# Substitutions in a nanobody against a Cycloclasticus DsrH family protein

A tyrosine on one helix of the target, a DsrH family protein from Cycloclasticus, offered a binder both a ring to lie against and a hydroxyl to hydrogen-bond. Nearby lay a hydrophobic patch, several acidic side chains and a strand.

Target sequence: MLYIVNKRTEALDSCIERVMSNDVVLLIEEAVLATVITKPPSILSKPIDQVQIYALSPDMKARGIDVNRCYEHIRYVDYAGFVELVENNNPVRSCC

Starting nanobody (VHH): QVKLQESGGGLVQPGESLTLSCAVSVRLDEIFLNGWYRQAPGKQREMVASIRGNDGTDYLDSVKGRFTVSRDNTKNTVKLQMNSLKPEDTAIYYCNAVTMGGDEVSAYWGQGTQVTVSS

Predicted structure:
Amino acid sequence: MLYIVNKRTEALDSCIERVMSNDVVLLIEEAVLATVITKPPSILSKPIDQVQIYALSPDMKARGIDVNRCYEHIRYVDYAGFVELVENNNPVRSCC
Amino acid sequence: QVKLQESGGGLVQPGESLTLSCAVSVRLDEIFLNGWYRQAPGKQREMVASIRGNDGTDYLDSVKGRFTVSRDNTKNTVKLQMNSLKPEDTAIYYCNAVTMGGDEVSAYWGQGTQVTVSS
């Protein structure tokens, strides 16, 4: 399953608590801020076993986020990669 | 379901222009992302242009400055203006739409339209 998250707060936490093996998470819009290394650490500070975490690169760039400041296990996609994730990871859900 | 129908393909000479149109069966404000893709024989499908609900656009590097994607909300159409066409632009061009309403996200494709630029 693909989970698309657009908010950094309770929606992200709720989504992460529900993910299962081989699920994929895609962070878009405000949610991409959770990729940044912070104190205290975000819920994404540790990898989730058998779960891929992606962030949408245009949303990272729009917020001036340098990937060198982000957790190492985060992967990145452009809009073409976004569509590919939607097609290949049925069903797809929004976490709101 | 969203239905997409491309039109405007054809055979042209190098340096000429074509305008592709994609008729969308729902209001464009229900679409999160529209994309134009192309696929040449024996090659992988590639996104050449995208346009979002906020009218932000992105282009494949090899078409930047030559191709322009736009939306006409009154006609529910997405257009691709293709200028300075080259033989390497020869492909089937597909319209794509992604919806993101409520809890559900879906991708939809048109049937494709052939663009041939003679060598």
């Amino acid at each position: 399953m693909l989970y698309i998250v657009n908010k950094r707060t309770e929606a992200l936490d709720s989504c992460i608590e529900r993910v299962m093996s081989n699920d994929v998470v895609l962070l878009i819009e405000e949610a991409v801020l959770a990729t940044v290394i912070t104190k205290p650490p975000s819920i994404l500070s540790k990898p989730i076993d058998q779960v891929q975490i992606y962030a949408l690169s245009p949303d990272m760039k729009a917020r001036g986020i340098d990937v060198n400041r982000c957790y190492e296990h985060i992967r990145y996609v452009d809009y073409a990669g976004f569509v590919e994730l939607v097609e290949n990871n049925n069903p797809v859900r929004s976490c709101c | 379901q969203v239905k997409l129908q491309e039109s405007g393909g054809g055979l042209v000479q190098p340096g000429e222009s074509l305008t592709l149109s994609c008729a969308v069966s729902v209001r464009l404000d229900e679409i999160f992302l529209n994309g134009w893709y192309r696929q040449a024989p024996g090659k992988q499908r590639e996104m050449v242009a995208s346009i979002r609900g906020n009218d932000g656009t992105d282009y494949l590097d090899s078409v930047k400055g030559r191709f322009t994607v736009s939306r006409d909300n009154t006609k529910n159409t997405v257009k691709l203006q293709m200028n300075s066409l080259k033989p390497e632009d020869t492909a089937i061009y597909y319209c794509n739409a992604v919806t993101m309403g409520g809890d559900e996200v879906s991708a939809y494709w048109g049937q494709g339209t052939q663009v041939t630029v003679s060598s």

All structures and binding outcomes here were predicted, and none was measured. Numbering runs sequentially along each chain, without an antibody scheme, and residues belong to the nanobody unless marked as the target's.

In the starting model, Leu33, Met47 and Arg52 surrounded target Tyr79, while Phe32, Leu33, Val98 and Met100 met target Phe82. Val105 rested on target Ile4, Val86 and Val92. Framework residues Arg45 and Trp109 engaged target Glu87, and Asp103 formed a backbone-to-backbone hydrogen bond with target Ser94. A script chose the substitutions, applying each set to the parent, the best design up to that point.

## Trial 1: p.Leu33Ile, p.Met100Phe, p.Asp103Tyr

This combination ranked lower than the parent. In CDR1, Ile33 kept leucine's contacts. In CDR3, Phe100 reached target Asn6 and Ser94 but left target Phe82, and Tyr103 lost the backbone bond. Those losses may have outweighed new salt bridges from Arg52 to target Glu29 and Asp59.

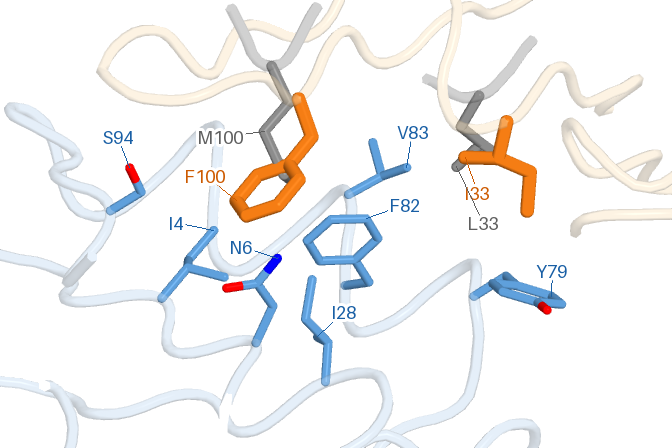
Substitutions p.Met100Phe and p.Leu33Ile near target Ile28, Tyr79 and Phe82, with old side chains gray, new ones orange and target residues blue. Dashes in these pictures mark polar contacts in a single prediction; only those that persist from model to model count as bonds in the text.

## Trial 2: p.Ser50Gln, p.Val98Leu

The pair ranked about level with the parent and was not kept. Gln50 in CDR2 lay against target Tyr79, and Leu98 in CDR3 extended to target Val86. However, Leu33 left target Phe82, and target Tyr79 lost its Met47 contact and Arg52 hydrogen bond. The longer side chains seemed to trade old contacts for new.

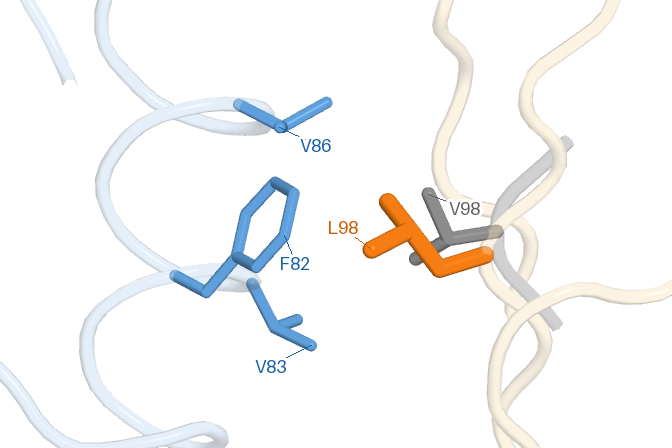
Substitution p.Val98Leu beside target Phe82, Val83 and Val86.

## Trial 3: p.Leu33Ser, p.Arg52Ala, p.Ser106Asn

This variant was predicted to bind far worse, and it could not be placed reliably on the target. Leu33 and Arg52 had both covered target Tyr79, whereas Ser106 had only grazed target Val86. Shortening the side chains around the tyrosine was a plausible cause, though no substitution was isolated.

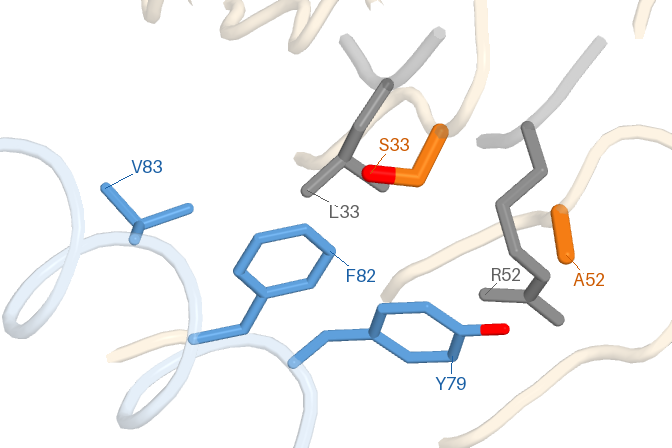
Substitutions p.Leu33Ser and p.Arg52Ala with target Tyr79, Phe82 and Val83.

## Trial 4: p.Arg52Phe

Phenylalanine at this CDR2 position came out far behind in the prediction, leaving no dependable model of the complex. Arg52 had both lain against target Tyr79 and hydrogen-bonded to it. A phenyl ring can pack but lacks arginine's charge, flexibility and hydrogen-bond donors, suggesting that bulk alone was insufficient here.

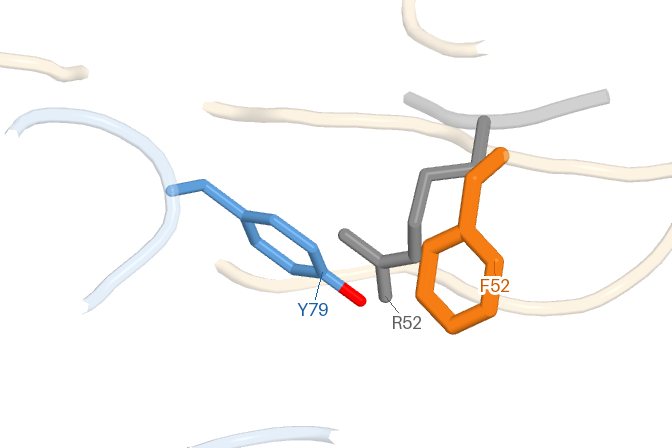
Substitution p.Arg52Phe with target Tyr79.

## Trial 5: p.Leu33Thr, p.Val98Pro

Together these were far inferior by the score, and the binding arrangement became uncertain. Both original residues had touched target Phe82. Threonine brought a hydroxyl to that hydrophobic contact, while proline removed a backbone NH and could have distorted the base of CDR3. Either might have been responsible.

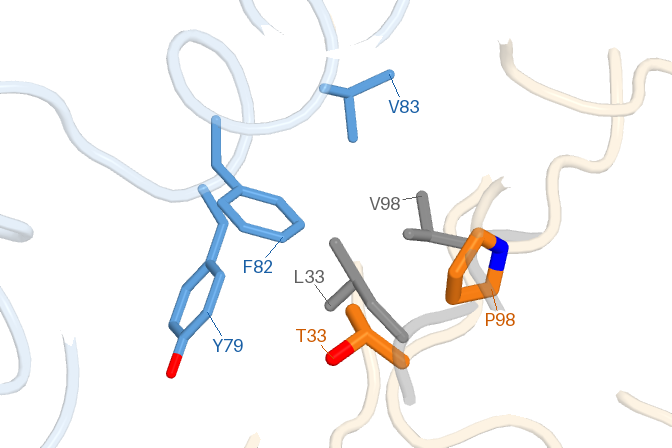
Substitutions p.Val98Pro and p.Leu33Thr, overlaid on the parent's pose, near target Tyr79, Phe82 and Val83.

## Trial 6: p.Leu33Val, p.Asn96Ser, p.Ala107Pro

These changes were predicted to weaken binding. Val33 still met target Tyr79 and Phe82, Ser96 gave up a faint contact with target Val83, and Pro107 settled against target Val83, Val86 and Glu87. Yet Asp103 lost its backbone bond and Trp109 its packing on target Glu87, perhaps because proline reshaped CDR3.

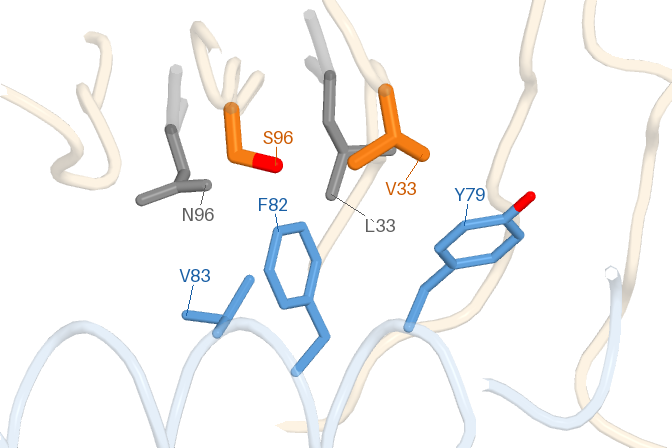
Substitutions p.Leu33Val and p.Asn96Ser near target Tyr79, Phe82 and Val83.

## Trial 7: p.Gly102Arg, p.Asp103Asn, p.Ala107Tyr

This CDR3 variant ranked lower. Tyr107 lay against target Val86 and Glu87, and Arg52 bridged to target Glu29 and Asp59, but Arg102 and Asn103 only brushed the target. Gly101 now hydrogen-bonded to target Ser94 in place of residue 103, possibly reflecting a less favorable loop arrangement.

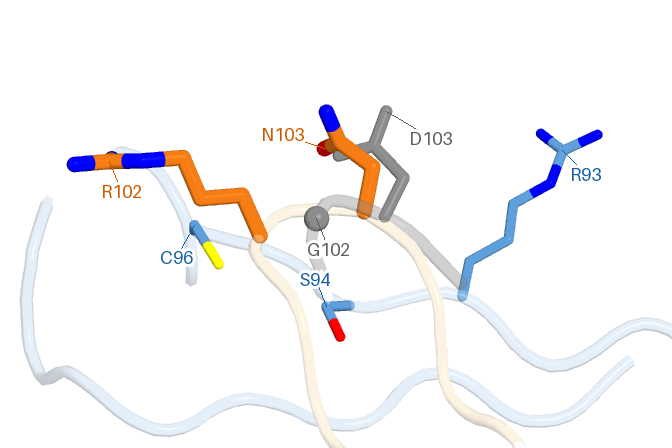
Substitutions p.Asp103Asn and p.Gly102Arg beside target Arg93, Ser94 and Cys96.

## Trial 8: p.Arg52Ile, p.Val105Ser, p.Ala107Lys

The set was predicted to bind far worse and yielded no trustworthy placement. Isoleucine could not reproduce arginine's hydrogen bond to target Tyr79, serine removed a hydrophobic partner of target Ile4, Val86 and Val92, and lysine added charge where alanine had skimmed the helix. Their effects could not be separated.

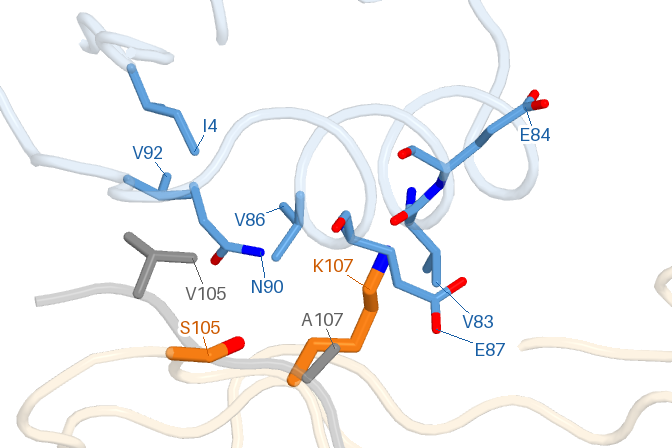
Substitutions p.Ala107Lys and p.Val105Ser, overlaid on the parent's pose, near target Ile4, Val86, Glu87 and Val92.

## Trial 9: p.Asn96Trp, p.Val98Tyr, p.Met100Leu

This combination was inferior by the score. Trp96 covered target Val83, and Tyr98 spread along the helix to hydrogen-bond with target Glu87. Meanwhile Trp109 lost its hold on that glutamate, Arg52 lost its hydrogen bond to target Tyr79, and Leu100 made only glancing contact. The added rings may have displaced established interactions.

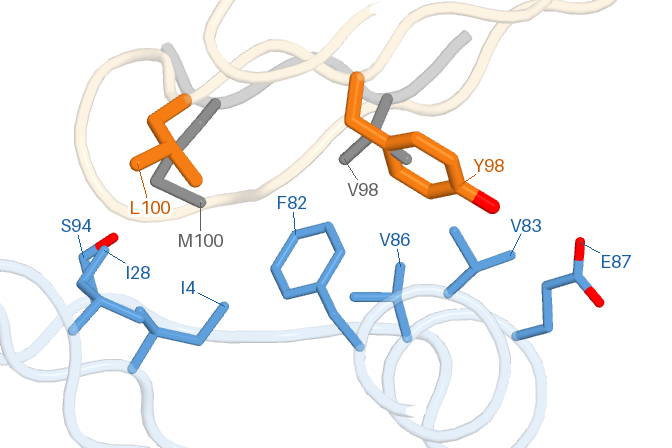
Substitutions p.Val98Tyr and p.Met100Leu among target Ile4, Ile28, Phe82 and Glu87.

## Trial 10: p.Arg52Phe, p.Val98Trp, p.Asp103Thr

The variant ranked far lower, with no reliable interface to inspect. Since p.Arg52Phe alone had done the same, it probably sufficed. Little could be learned about tryptophan beside target Phe82 or threonine beside target Ser94.

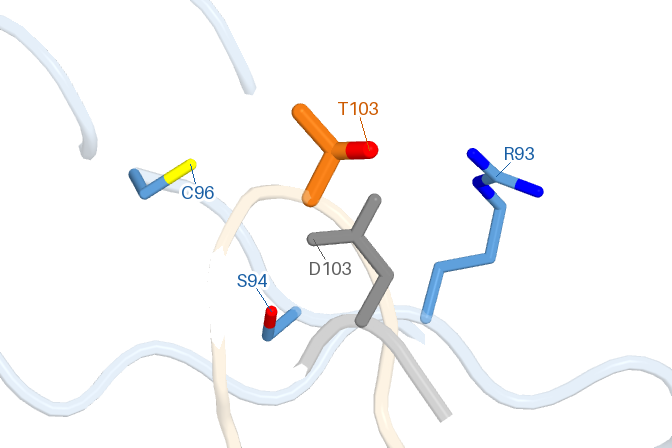
Substitution p.Asp103Thr with target Arg93, Ser94 and Cys96.

## Trial 11: p.Met100Ile, p.Val105Ile

The two isoleucines were predicted to weaken binding greatly. Ile105 kept valine's partners, but Ile100 lost methionine's contacts with target Ile4, Ile28 and Phe82. The shorter, branched side chain may have fallen short of that patch in this variant, though extra bulk at 105 could also have mattered.

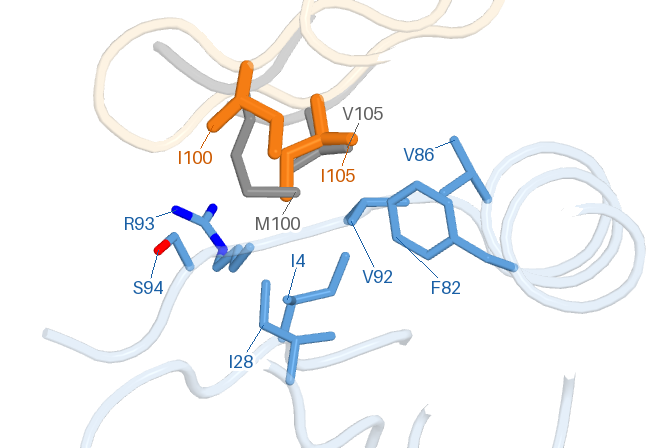
Substitutions p.Val105Ile and p.Met100Ile near target Ile4, Ile28, Phe82, Val86 and Val92.

## Trial 12: p.Gly102Ser

Serine here left the ranking essentially unchanged, so the starting design remained the parent. Ser102 skimmed target Ser94 and Cys96, and the backbone bond to target Ser94 passed from Asp103 to Gly101. That exchange seemed tolerable, making it a weaker explanation for trial 7.

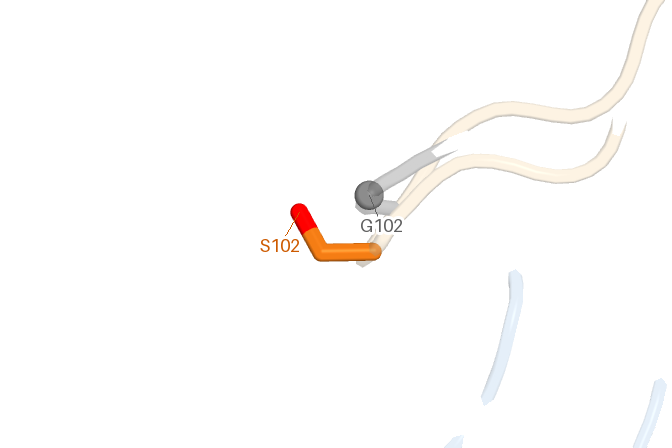
Substitution p.Gly102Ser, with no target residue near enough to draw.

## Trial 13: p.Gly53Tyr, p.Met100Ile, p.Ala107Leu

This set came out far ahead in the prediction and became the parent. In CDR2, where glycine had made no lasting contact, Tyr53 hydrogen-bonded to target Glu29. Neighboring Arg52 gained salt bridges to target Glu29 and Asp59. Leu107 rested on target Val83 and Glu87, although Trp109 stopped packing against the latter.

Ile100 hardly met the target, so Tyr53 and Leu107 were the likelier contributors, but neither was tested alone. The salt bridges had also appeared in lower-ranked variants and were unlikely to be the whole explanation.

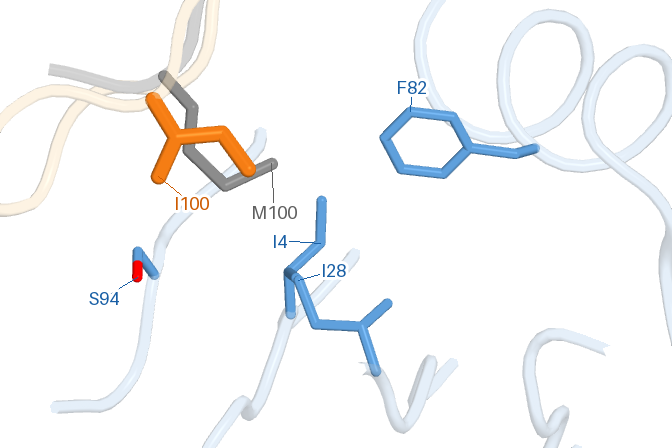
Substitution p.Met100Ile near target Ile4, Ile28, Phe82 and Ser94.

## Trial 14: p.Gly101Thr, p.Asp103Glu

The pair ranked higher and was carried forward. Thr101, like glycine, made no persistent contact, and Glu103 preserved the backbone bond to target Ser94. Val105 gained contact with target Arg93. The loop may have settled better along the strand, but the substituted residues' own contacts did not explain the gain.

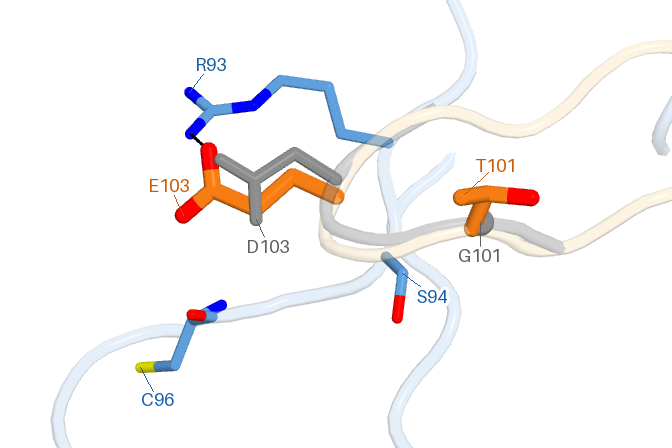
Substitutions p.Asp103Glu and p.Gly101Thr beside target Arg93, Ser94 and Cys96.

## Trial 15: p.Ser50Lys, p.Tyr53His, p.Leu107Met

This variant was predicted to bind far worse. The shorter His53 lost the hydrogen bond to target Glu29. Lys50 met target Tyr79 as Met47 left it, and Met107 reached target Val86 as Val105 withdrew. Trp109 also lost its hydrogen bond to target Glu87. Polar contacts were apparently sacrificed while packing merely changed hands.

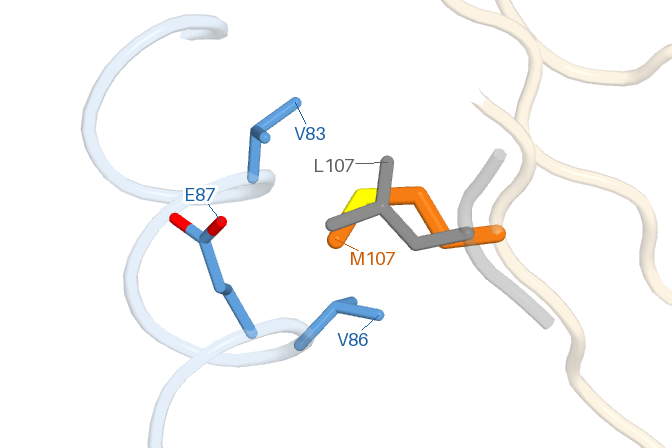
Substitution p.Leu107Met against target Val83, Val86 and Glu87.

## Trial 16: p.Arg52Asn, p.Asn96Lys, p.Glu103Thr

The combination was far inferior by the score. Asn52 retained the packing and hydrogen bond with target Tyr79 but, being neutral, lost the salt bridges to target Glu29 and Asp59. Thr103 lost its backbone bond, and Val105 slipped from target Arg93 and Ser94. A salt bridge from Lys96 to target Glu87 did not compensate. Arginine's charge and reach probably mattered, though the CDR3 changes confounded that reading.

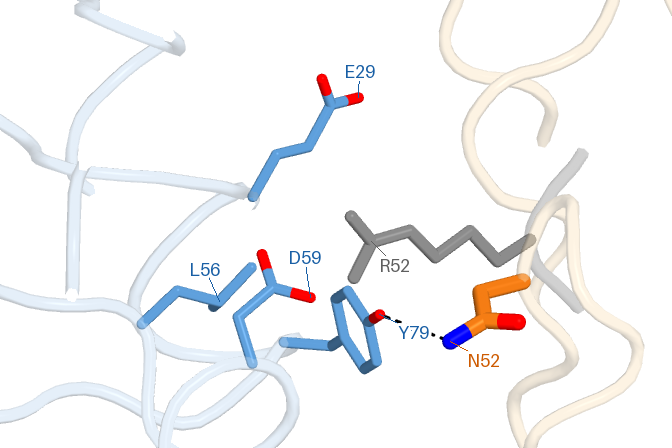
Substitution p.Arg52Asn among target Glu29, Leu56, Asp59 and Tyr79.

## Trial 17: p.Gly56Asp

Aspartate at this CDR2 position was predicted to strengthen binding and was kept. Glycine had made no stable contact, whereas Asp56 lay against target Tyr79 and hydrogen-bonded to it, and Ser50 also closed in. Fuller enclosure of the tyrosine apparently outweighed a new like-charge approach between binder Asp58 and target Asp78.

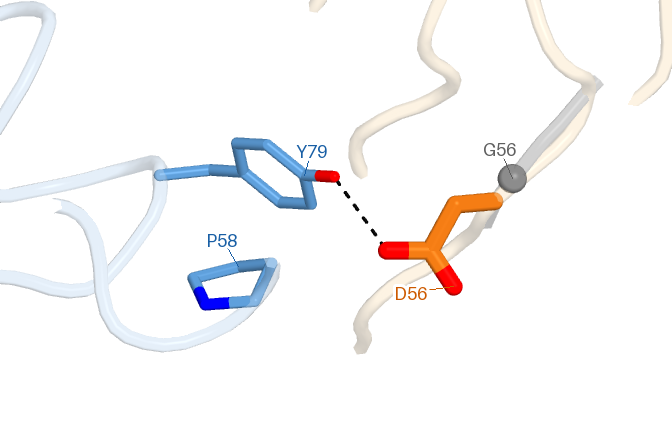
Substitution p.Gly56Asp beside target Pro58 and Tyr79.

## Trial 18: p.Ser50Tyr, p.Asp58Thr, p.Leu107Phe

These substitutions came out far behind in the prediction. Thr58 removed the like-charge pairing, Tyr50 extended to target Ala80, and Phe107 reached target Val86. As in trial 15, however, Met47 left target Tyr79 and Val105 left target Val86, suggesting that larger residues at 50 and 107 crowded their neighbors.

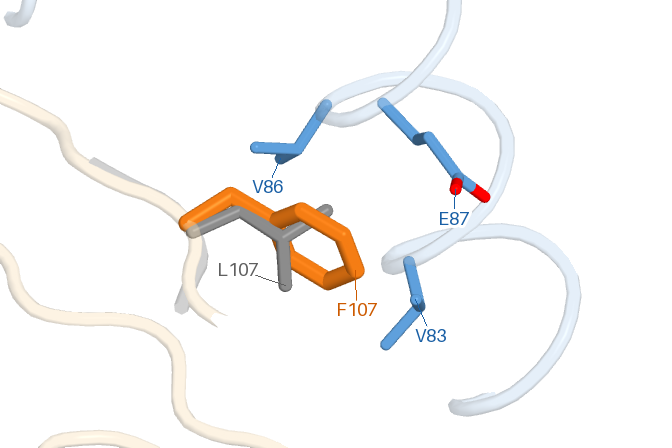
Substitution p.Leu107Phe against target Val83, Val86 and Glu87.

## The resulting design

The best design came from trial 17 and carried p.Gly53Tyr, p.Gly56Asp, p.Met100Ile, p.Gly101Thr, p.Asp103Glu and p.Ala107Leu. It ranked far above the start, and its interface was predicted with confidence.

Final sequence: QVKLQESGGGLVQPGESLTLSCAVSVRLDEIFLNGWYRQAPGKQREMVASIRYNDDTDYLDSVKGRFTVSRDNTKNTVKLQMNSLKPEDTAIYYCNAVTITGEEVSLYWGQGTQVTVSS

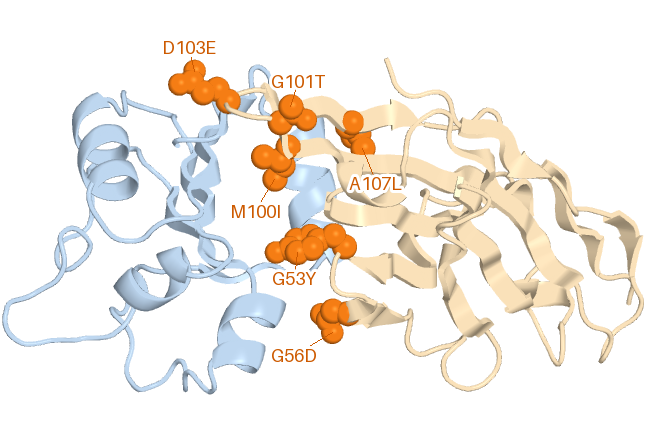
The whole final complex, with the target pale blue, the binder pale orange and side chains that differ from the start as orange spheres.

## What this target wants from a binder

The predictions favored surrounding target Tyr79 with both hydrophobic and polar partners: Leu33 and Met47 for packing, Arg52 and Asp56 for hydrogen bonds. Arginine at 52 also reached target Glu29 and Asp59, and every variant replacing it ranked far lower. A long hydrogen-bond donor at 53, such as tyrosine, appeared to suit target Glu29.

On the hydrophobic patch, the favored designs kept Phe32, Leu33 and Val98 against target Phe82, Val105 between helix and strand, and a medium aliphatic residue, Leu107, on target Val83. Arg45 and Trp109 supplied charge and a hydrogen bond to target Glu87, while an acidic residue at 103 accompanied backbone pairing with target Ser94.

The predictions disfavored combinations with small polar residues at 33 or 105, proline at 98 or 107, or aromatic rings at 50, 98 or 107, although none of these was tested alone. Added contacts tended not to help when they displaced neighbors that were already well placed.